User: The target is S-phase kinase-associated protein 1 from Aphididae.

Target sequence: MHRIKLQSADGEIFQVNFDIAKVSGTIITMIEDLGIEEGDGNFIPLPTTKGRILQKIINWATYHKDDPPTEDYDGSYEKRTDDLSDWDRDFVKLDQGTLFELMLSAKYLDIKGLVELTCKAIANIIRNRTPEQIREVFNIKNDFTAAEEEWVRKENDWCKEN

Starting binder: SKFEEKLKKILKKFEKFLKEIEEFLEKDPDNPQKKKLQAILDAEIFELDEILKSENEKLFKEFLKNFENVVEFFREEIKKLKRR

Computed backbone of the complex, before any changes:
């Protein structure tokens, strides 16, 4: 069994099986472009992914590496975008900062299933929330006065359509 | 169809909104607050794209109801960041 070494943005080295690494289109492309053979000891730098995020990606990939190919939606029965398996739902029980970093790293690494999962998680957090509730959930400080909030609301009326 | 005509009208308004946000986010892209806004925008665009592929009118109407709050949130945060 051959292993690939991944180097996180903060310099930590992770050794993973090739079956796990292949969930990432970016990593596969790097292996092909650099001529890295399985088990040859070379490492792949991941300059945008911190070690704690890379560990979560490896955990996700370990669980999902043998999943069947995603079926197209093009005529299948109704499926809601907020429908998550129990494992996926537990996996995304993360603070919002970690969730954002995870989504951004999944996009960089071209891990389609993980991008989809994290986008669904973020969209679920936003759903049916007011601007103030969104700021609270994502720990965004509101430094507007009441007058400034009223002024901003008046300028945003263009987005409301009868 | 009436659904397609309504969709095209809304997407034109959404396109103007997206262009404004893209221009703002490209300035100083390493700003942590702009990264949060980019992640939220990407999630909303992904959800919209999946709904359009499914052609599910019920889910699209639910998305639009939520999207007005998201637009208001973005414009408030953009104004806050422009005050600097």
């Amino acid at each position: 069994m051959h292993r690939i070494k991944l180097q996180s943005a903060d310099g930590e080295i992770f050794q993973v099986n090739f079956d796990i690494a292949k969930v990432s289109g970016t990593i596969i492309t790097m292996i092909e472009d650099l001529g890295i053979e399985e088990g040859d000891g070379n490492f792949i730098p991941l300059p945008t992914t911190k070690g704690r995020i890379l560990q979560k990606i490896i955990n996700w990939a370990t669980y999902h590496k043998d999943d069947p190919p995603t079926e197209d939606y093009d005529g299948s029965y109704e499926k809601r975008t907020d429908d998550l398996s129990d494992w996926d739902r537990d996996f995304v029980k993360l603070d919002q900062g970690t969730l954002f970093e995870l989504m951004l790293s999944a996009k960089y690494l071209d891990i389609k299933g993980l991008v989809e999962l994290t986008c669904k998680a973020i969209a679920n957090i936003i759903r049916n929330r007011t601007p103030e509730q969104i700021r609270e959930v994502f720990n965004i400080k509101n430094d507007f006065t009441a007058a400034e909030e009223e002024w901003v609301r008046k300028e945003n009326d263009w987005c409301k359509e009868n | 169809s009436k659904f397609e005509e309504k969709l095209k009208k809304i997407l034109k308004k959404f396109e103007k909104f997206l262009k404004e946000i893209e221009e703002f986010l490209e300035k100083d892209p390493d700003n942590p607050q702009k990264k949060k806004l980019q992640a939220i925008l990407d999630a909303e665009i992904f959800e919209l794209d999946e709904i359009l592929k499914s052609e599910n009118e019920k889910l699209f109407k639910e998305f639009l109801k939520n999207f007005e709050n998201v637009v208001e949130f973005f414009r408030e945060e953009i104004k806050k960041l422009k005050r600097r």

All structures and changes in binding here are computational predictions, unconfirmed by measurement.

The first step is L59K, in the binder's third helix, where Leu59 only grazes the target's Lys79 and Arg80. Does it help or hurt?

Reply: Neither: predicted binding is about the same, so the starting binder remains the working design. Lys59 brushes the target's Thr81, and the binder's Arg84 gains a salt bridge to Asp143. Trading one marginal contact for another at position 59 probably matters little.

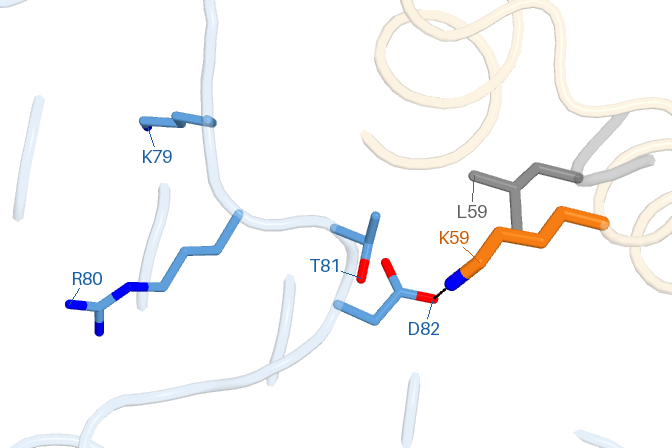
L59K near the target's Lys79, Arg80, Thr81 and Asp82, with the old side chain gray, the new one orange and target residues blue. Only one of the repeated predictions is pictured each time, with dashes for its possible hydrogen bonds; some don't hold up in repeat predictions, and the text doesn't count them.

User: In the second helix, Ala43 rests against the target's Cys119 and Ile122, while Glu50 has no stable partner. Is A43L/E50K deleterious to binding?

Reply: Yes, it is predicted to be severely deleterious and is dropped. No reliable bound arrangement emerges. Leucine may be too large for the space alanine fills, but the charge reversal at position 50 could also contribute.

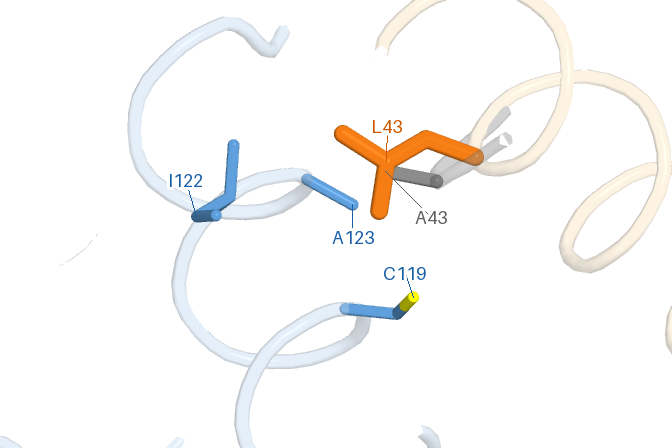
A43L beside the target's Cys119, Ile122 and Ala123.

User: The binder's Glu47, also in the second helix, forms a salt bridge with the target's Arg127. True or false: with E47Y, the binder no longer binds as well as the working design.

Reply: True, it is predicted to bind less well, so Glu47 stays. The placement of the binder becomes uncertain. A plausible cause is that the bulky, neutral tyrosine cannot offer the arginine a negative charge.

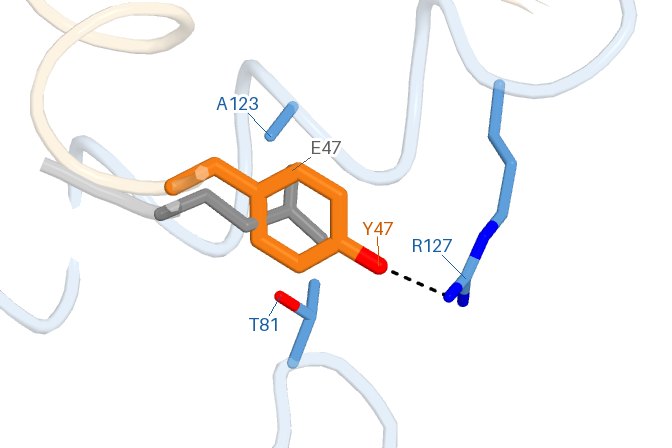
E47Y with the target's Thr81, Ala123 and Arg127.

User: Ile10, in the first helix, has no lasting target contact. Asn66, in the third, lies against the target's Arg127 and hydrogen-bonds to the backbone of Asn128. Does I10Y/N66Y help or hurt?

Reply: It hurts predicted binding and is set aside. The binder shifts, with Tyr10 skimming the target's Trp158 and Cys159. Tyr66 still meets Arg127 but lacks the backbone hydrogen bond. That loss may matter, though either new ring could be responsible.

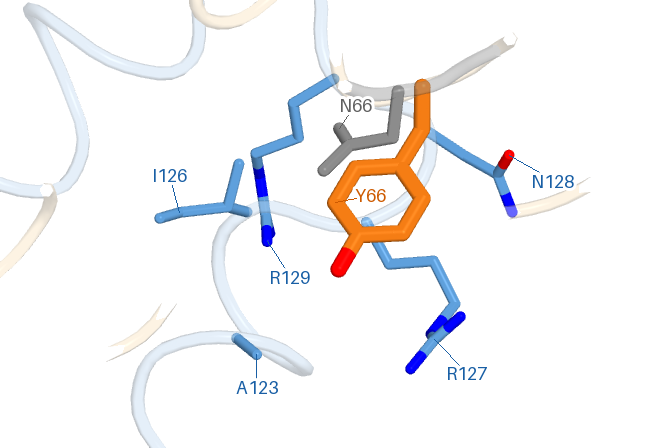
N66Y beside the target's Ile126, Arg127, Asn128 and Arg129.

User: Is E47D/E50T deleterious? It replaces the binder's Glu47, paired with the target's Arg127, and the unpartnered Glu50.

Reply: No, it is predicted to be neutral, and the working design is unchanged. Asp47 keeps the salt bridge and touches the target's Ala123, while Thr50 finds no steady partner. The shorter acid apparently does the same job.

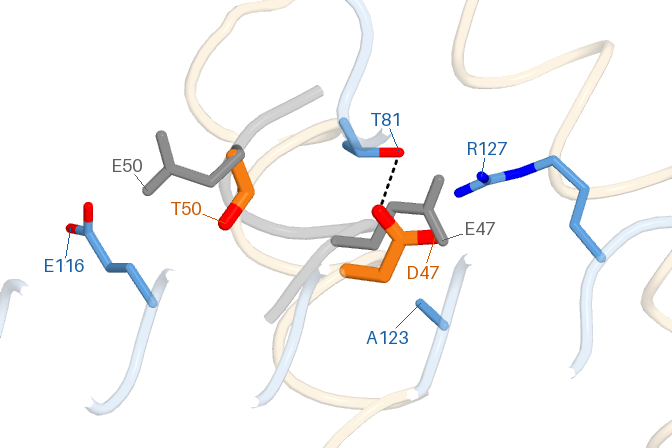
E47D/E50T with the target's Thr81, Glu116, Ala123 and Arg127.

User: The binder's Phe46 covers the target's Glu116 and Cys119, and Glu72, in the third helix, lies against Pro131. True or false: F46I/E72I weakens binding.

Reply: True, modelled binding is weaker, and both replacements are discarded. The complex is too uncertain to assign new contacts. Isoleucine may cover less surface than the phenyl ring, or suit the surroundings of position 72 poorly; this step cannot separate the two.

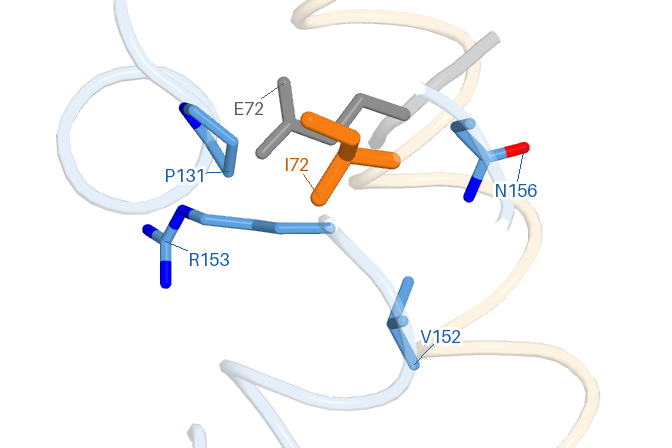
E72I near the target's Pro131, Val152, Arg153 and Asn156.

User: Lys13, in the binder's first helix, makes no consistent contact with the target. Does K13I help or hurt?

Reply: It helps predicted binding and enters the working design. Ile13 settles against the target's Trp158, although the binder's Glu77 stops packing against Arg135. A branched hydrocarbon probably suits the tryptophan ring better than a flexible, charged lysine does.

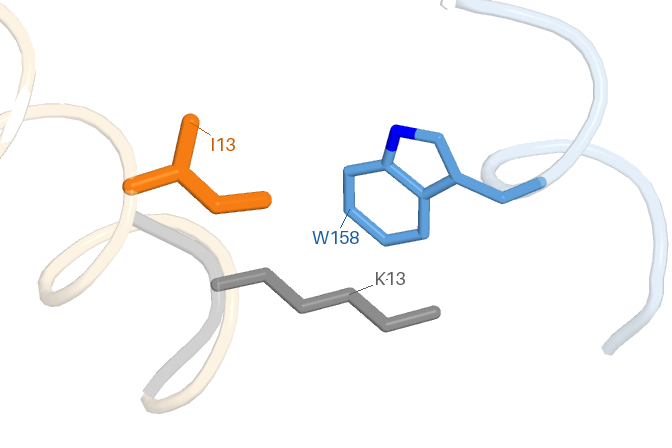
K13I beside the target's Trp158, with the old binder superimposed on the new pose.

User: In this working design, Glu47 touches the target's Ala123, and Arg83, late in the third helix, forms a salt bridge with Glu148. Is E47L/R83Q deleterious?

Reply: Yes, the predicted loss is large, and the pair is dropped. Leu47 still touches Ala123, but Gln83 has no stable partner. New hydrogen bonds from the binder's Lys36 and Asn66 to the target backbone at Asn139 and Arg129 do not compensate. Losing the salt bridge may be costly, as may removing the acid near the target's Arg127.

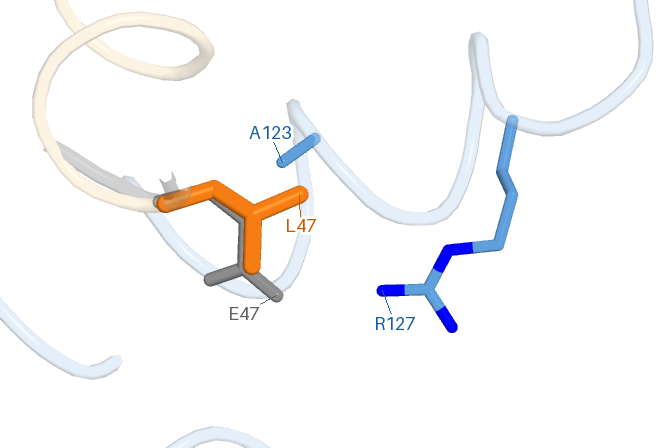
E47L near the target's Ala123 and Arg127, with the old binder superimposed on the new pose.

User: The binder's Ile40, in the second helix, sits against the target's Phe100, Ile126 and Phe138. Its Lys79, in the third, lies on Phe144 and Trp151. True or false: I40M/K79F leaves it binding less well.

Reply: False; it is predicted to bind better, and both replacements are kept. Met40 retains the old contacts and also reaches the target's Ile140, while Phe79 meets Glu148, Trp151 and Val152. A longer, flexible chain and an aromatic ring plausibly suit these largely hydrophobic patches, though their separate contributions are unknown.

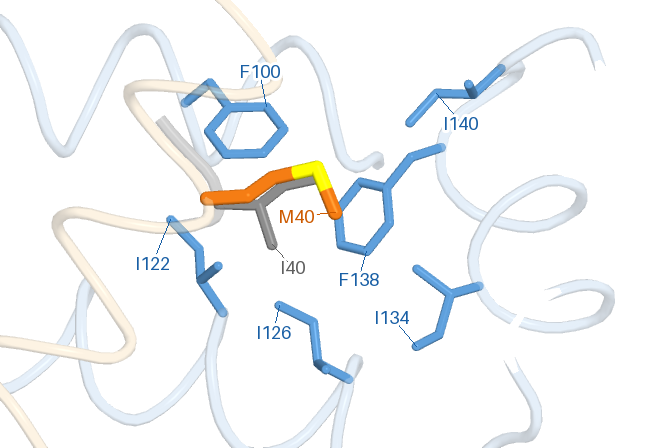
I40M among the target's Phe100, Ile122, Ile126, Ile134, Phe138 and Ile140.

User: The binder's Lys80 forms a salt bridge with the target's Asp143, hydrogen-bonds to the Lys141 backbone and rests on Phe144, close to the like-charged Arg135. Does K80R help or hurt?

Reply: Neither, by prediction, so lysine stays. The new arginine loses the backbone hydrogen bond but keeps the salt bridge and packing, and remains near Arg135. Either long, positive side chain seems to serve.

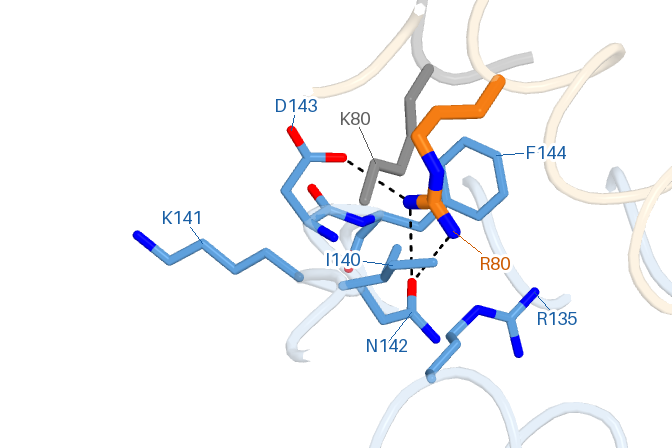
K80R with the target's Arg135, Lys141, Asp143 and Phe144.

User: Is R75L/K80N deleterious? In the binder's third helix, Arg75 just brushes the target's Glu155 and Asn156, while Lys80 engages Lys141, Asp143 and Phe144.

Reply: Yes, computed binding falls sharply, and neither is kept. Leu75 packs against Asn156, but Asn80 retains only Phe144, probably because it is short and uncharged. Elsewhere, the binder's Met40 leaves Ile140, and its Phe63 and Asn66 leave Arg127. The binder's Glu50 gains contact with the target's Arg80, and Asn66 with the Ile126 backbone. The lost salt bridge is a likely contributor, but is not isolated here.

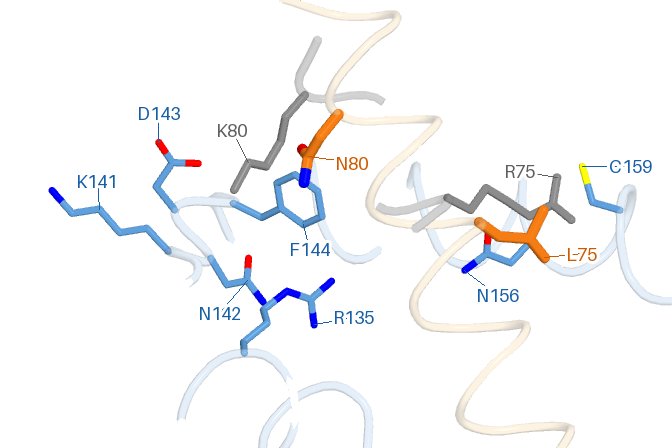
R75L/K80N with the target's Arg135, Lys141, Asp143, Phe144 and Asn156.

User: The binder's Leu59 now lies against the target's Arg80, and Asn66 against Arg127. True or false: L59K/N66S reduces binding.

Reply: False; predicted binding improves, and both join the working design. Lys59 has no steady contact in this model, while Ser66 hydrogen-bonds to the target's Asn128 backbone. A small polar residue may fit this loop well. L59K alone was neutral, which points toward the serine, but that was in an earlier design.

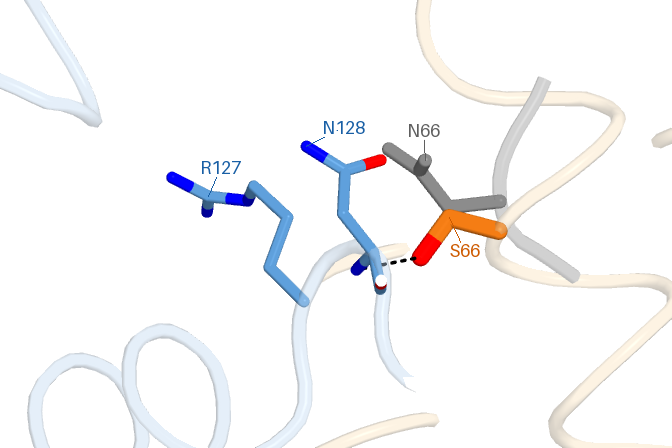
N66S beside the target's Arg127 and Asn128.

User: Glu76, in the binder's third helix, forms a salt bridge with the target's Arg135 and touches Phe144 and Val152. Does E76F help or hurt?

Reply: Neither: modelled binding is about equal, and Glu76 stays. Phe76 lies against the target's Arg135, Phe144, Glu149, Val152 and Arg153. The binder's Lys80 is no longer close to Arg135, and its Arg83 loses a salt bridge to Asp143. Broader packing may roughly offset the lost charge pairs.

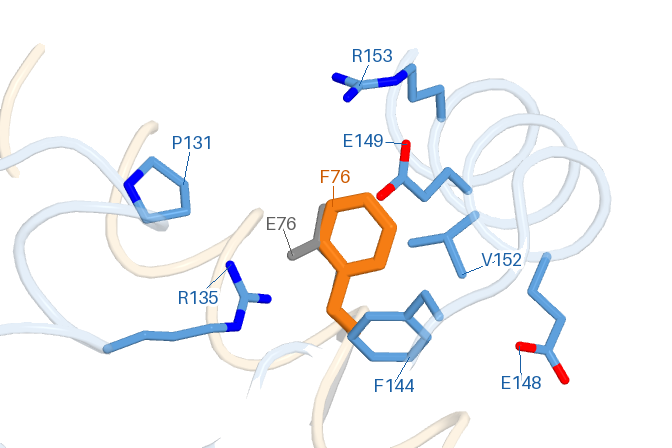
E76F among the target's Arg135, Phe144, Glu149, Val152 and Arg153.

User: The binder's Lys80 still engages the target's Lys141, Asp143 and Phe144, near Arg135. Is K80R deleterious in the present working design?

Reply: No, it is again predicted to be neutral and is not adopted. This time arginine preserves all those interactions, including the backbone hydrogen bond, so it appears to offer nothing beyond lysine.

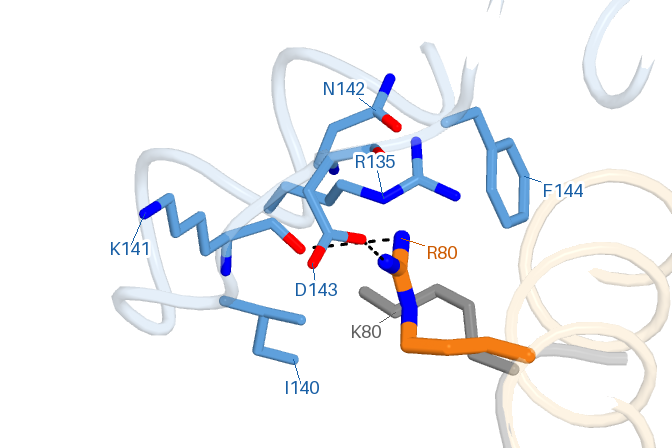
K80R beside the target's Arg135, Lys141, Asp143 and Phe144.

User: Ala39, in the binder's second helix, touches the target's Phe100 and Met103. Arg75 now lies against Glu155 and Asn156, hydrogen-bonding to the latter. True or false: with A39L/R75A, the binder no longer binds as well.

Reply: False; it is expected to bind better, and both are carried forward. Leu39 keeps alanine's contacts and extends to the target's Leu104 and Lys107. Ala75 only skims Val152 and Asn156, and the binder's Glu72 loses contact with Asn156. Fuller coverage of the hydrophobic patch by leucine is the likelier explanation, though neither replacement is tested alone.

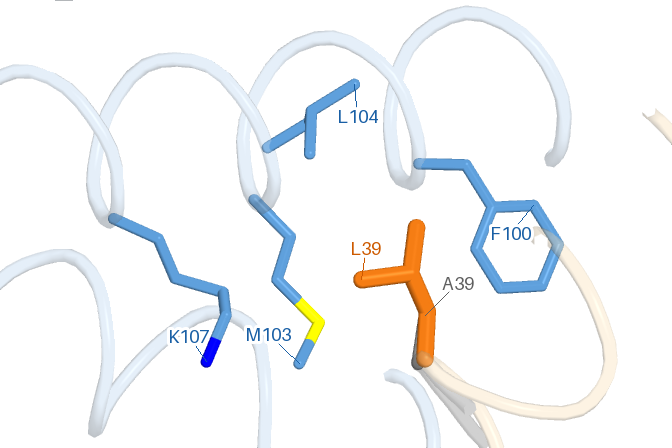
A39L against the target's Phe100, Met103, Leu104 and Lys107.

User: Which design is best overall, and what does this target want from a binder?

Reply: The best carries K13I/A39L/I40M/L59K/N66S/R75A/K79F. It is predicted to bind far better than the start, with a confidently modelled interface.

Final binder: SKFEEKLKKILKIFEKFLKEIEEFLEKDPDNPQKKKLQLMLDAEIFELDEILKSENEKKFKEFLKSFENVVEFFAEEIFKLKRR

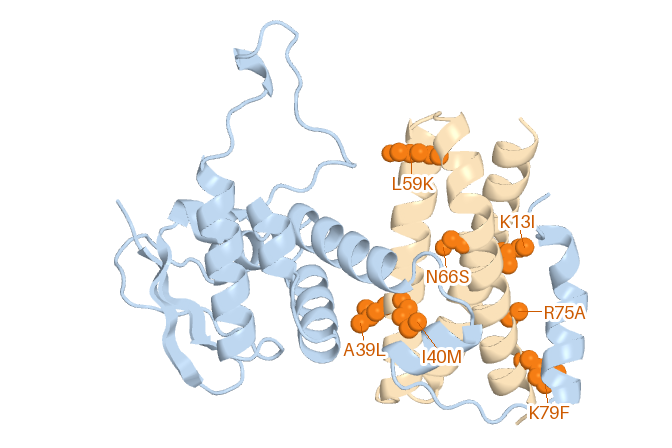
The whole final complex, with the target pale blue, the binder pale orange and side chains that differ from the start as orange spheres.

The predictions favor hydrophobic side chains on the target's nonpolar patches: binder Leu39 and Met40 around Phe100, Ile13 on Trp158, and Phe79 on Trp151 and Val152. The binder's Phe73, never varied, covers Pro131 and Ile134, while its small Ala43 and aromatic Phe46 lie over Cys119.

Around these, they favor complementary polar groups: an acid at binder position 47 for the target's Arg127, a small hydrogen-bonding residue at 66 for the Asn128 backbone, lysine or arginine at 80 for Asp143, and arginine at 83 for Glu148. Position 76 accepts glutamate or phenylalanine, and 75 can be alanine.

They disfavor tyrosine at 47. With less certainty, because these replacements came in pairs, they also argue against bulk at 43 or 66, isoleucine at 46 or 72, and removing the charge at 47, 80 or 83.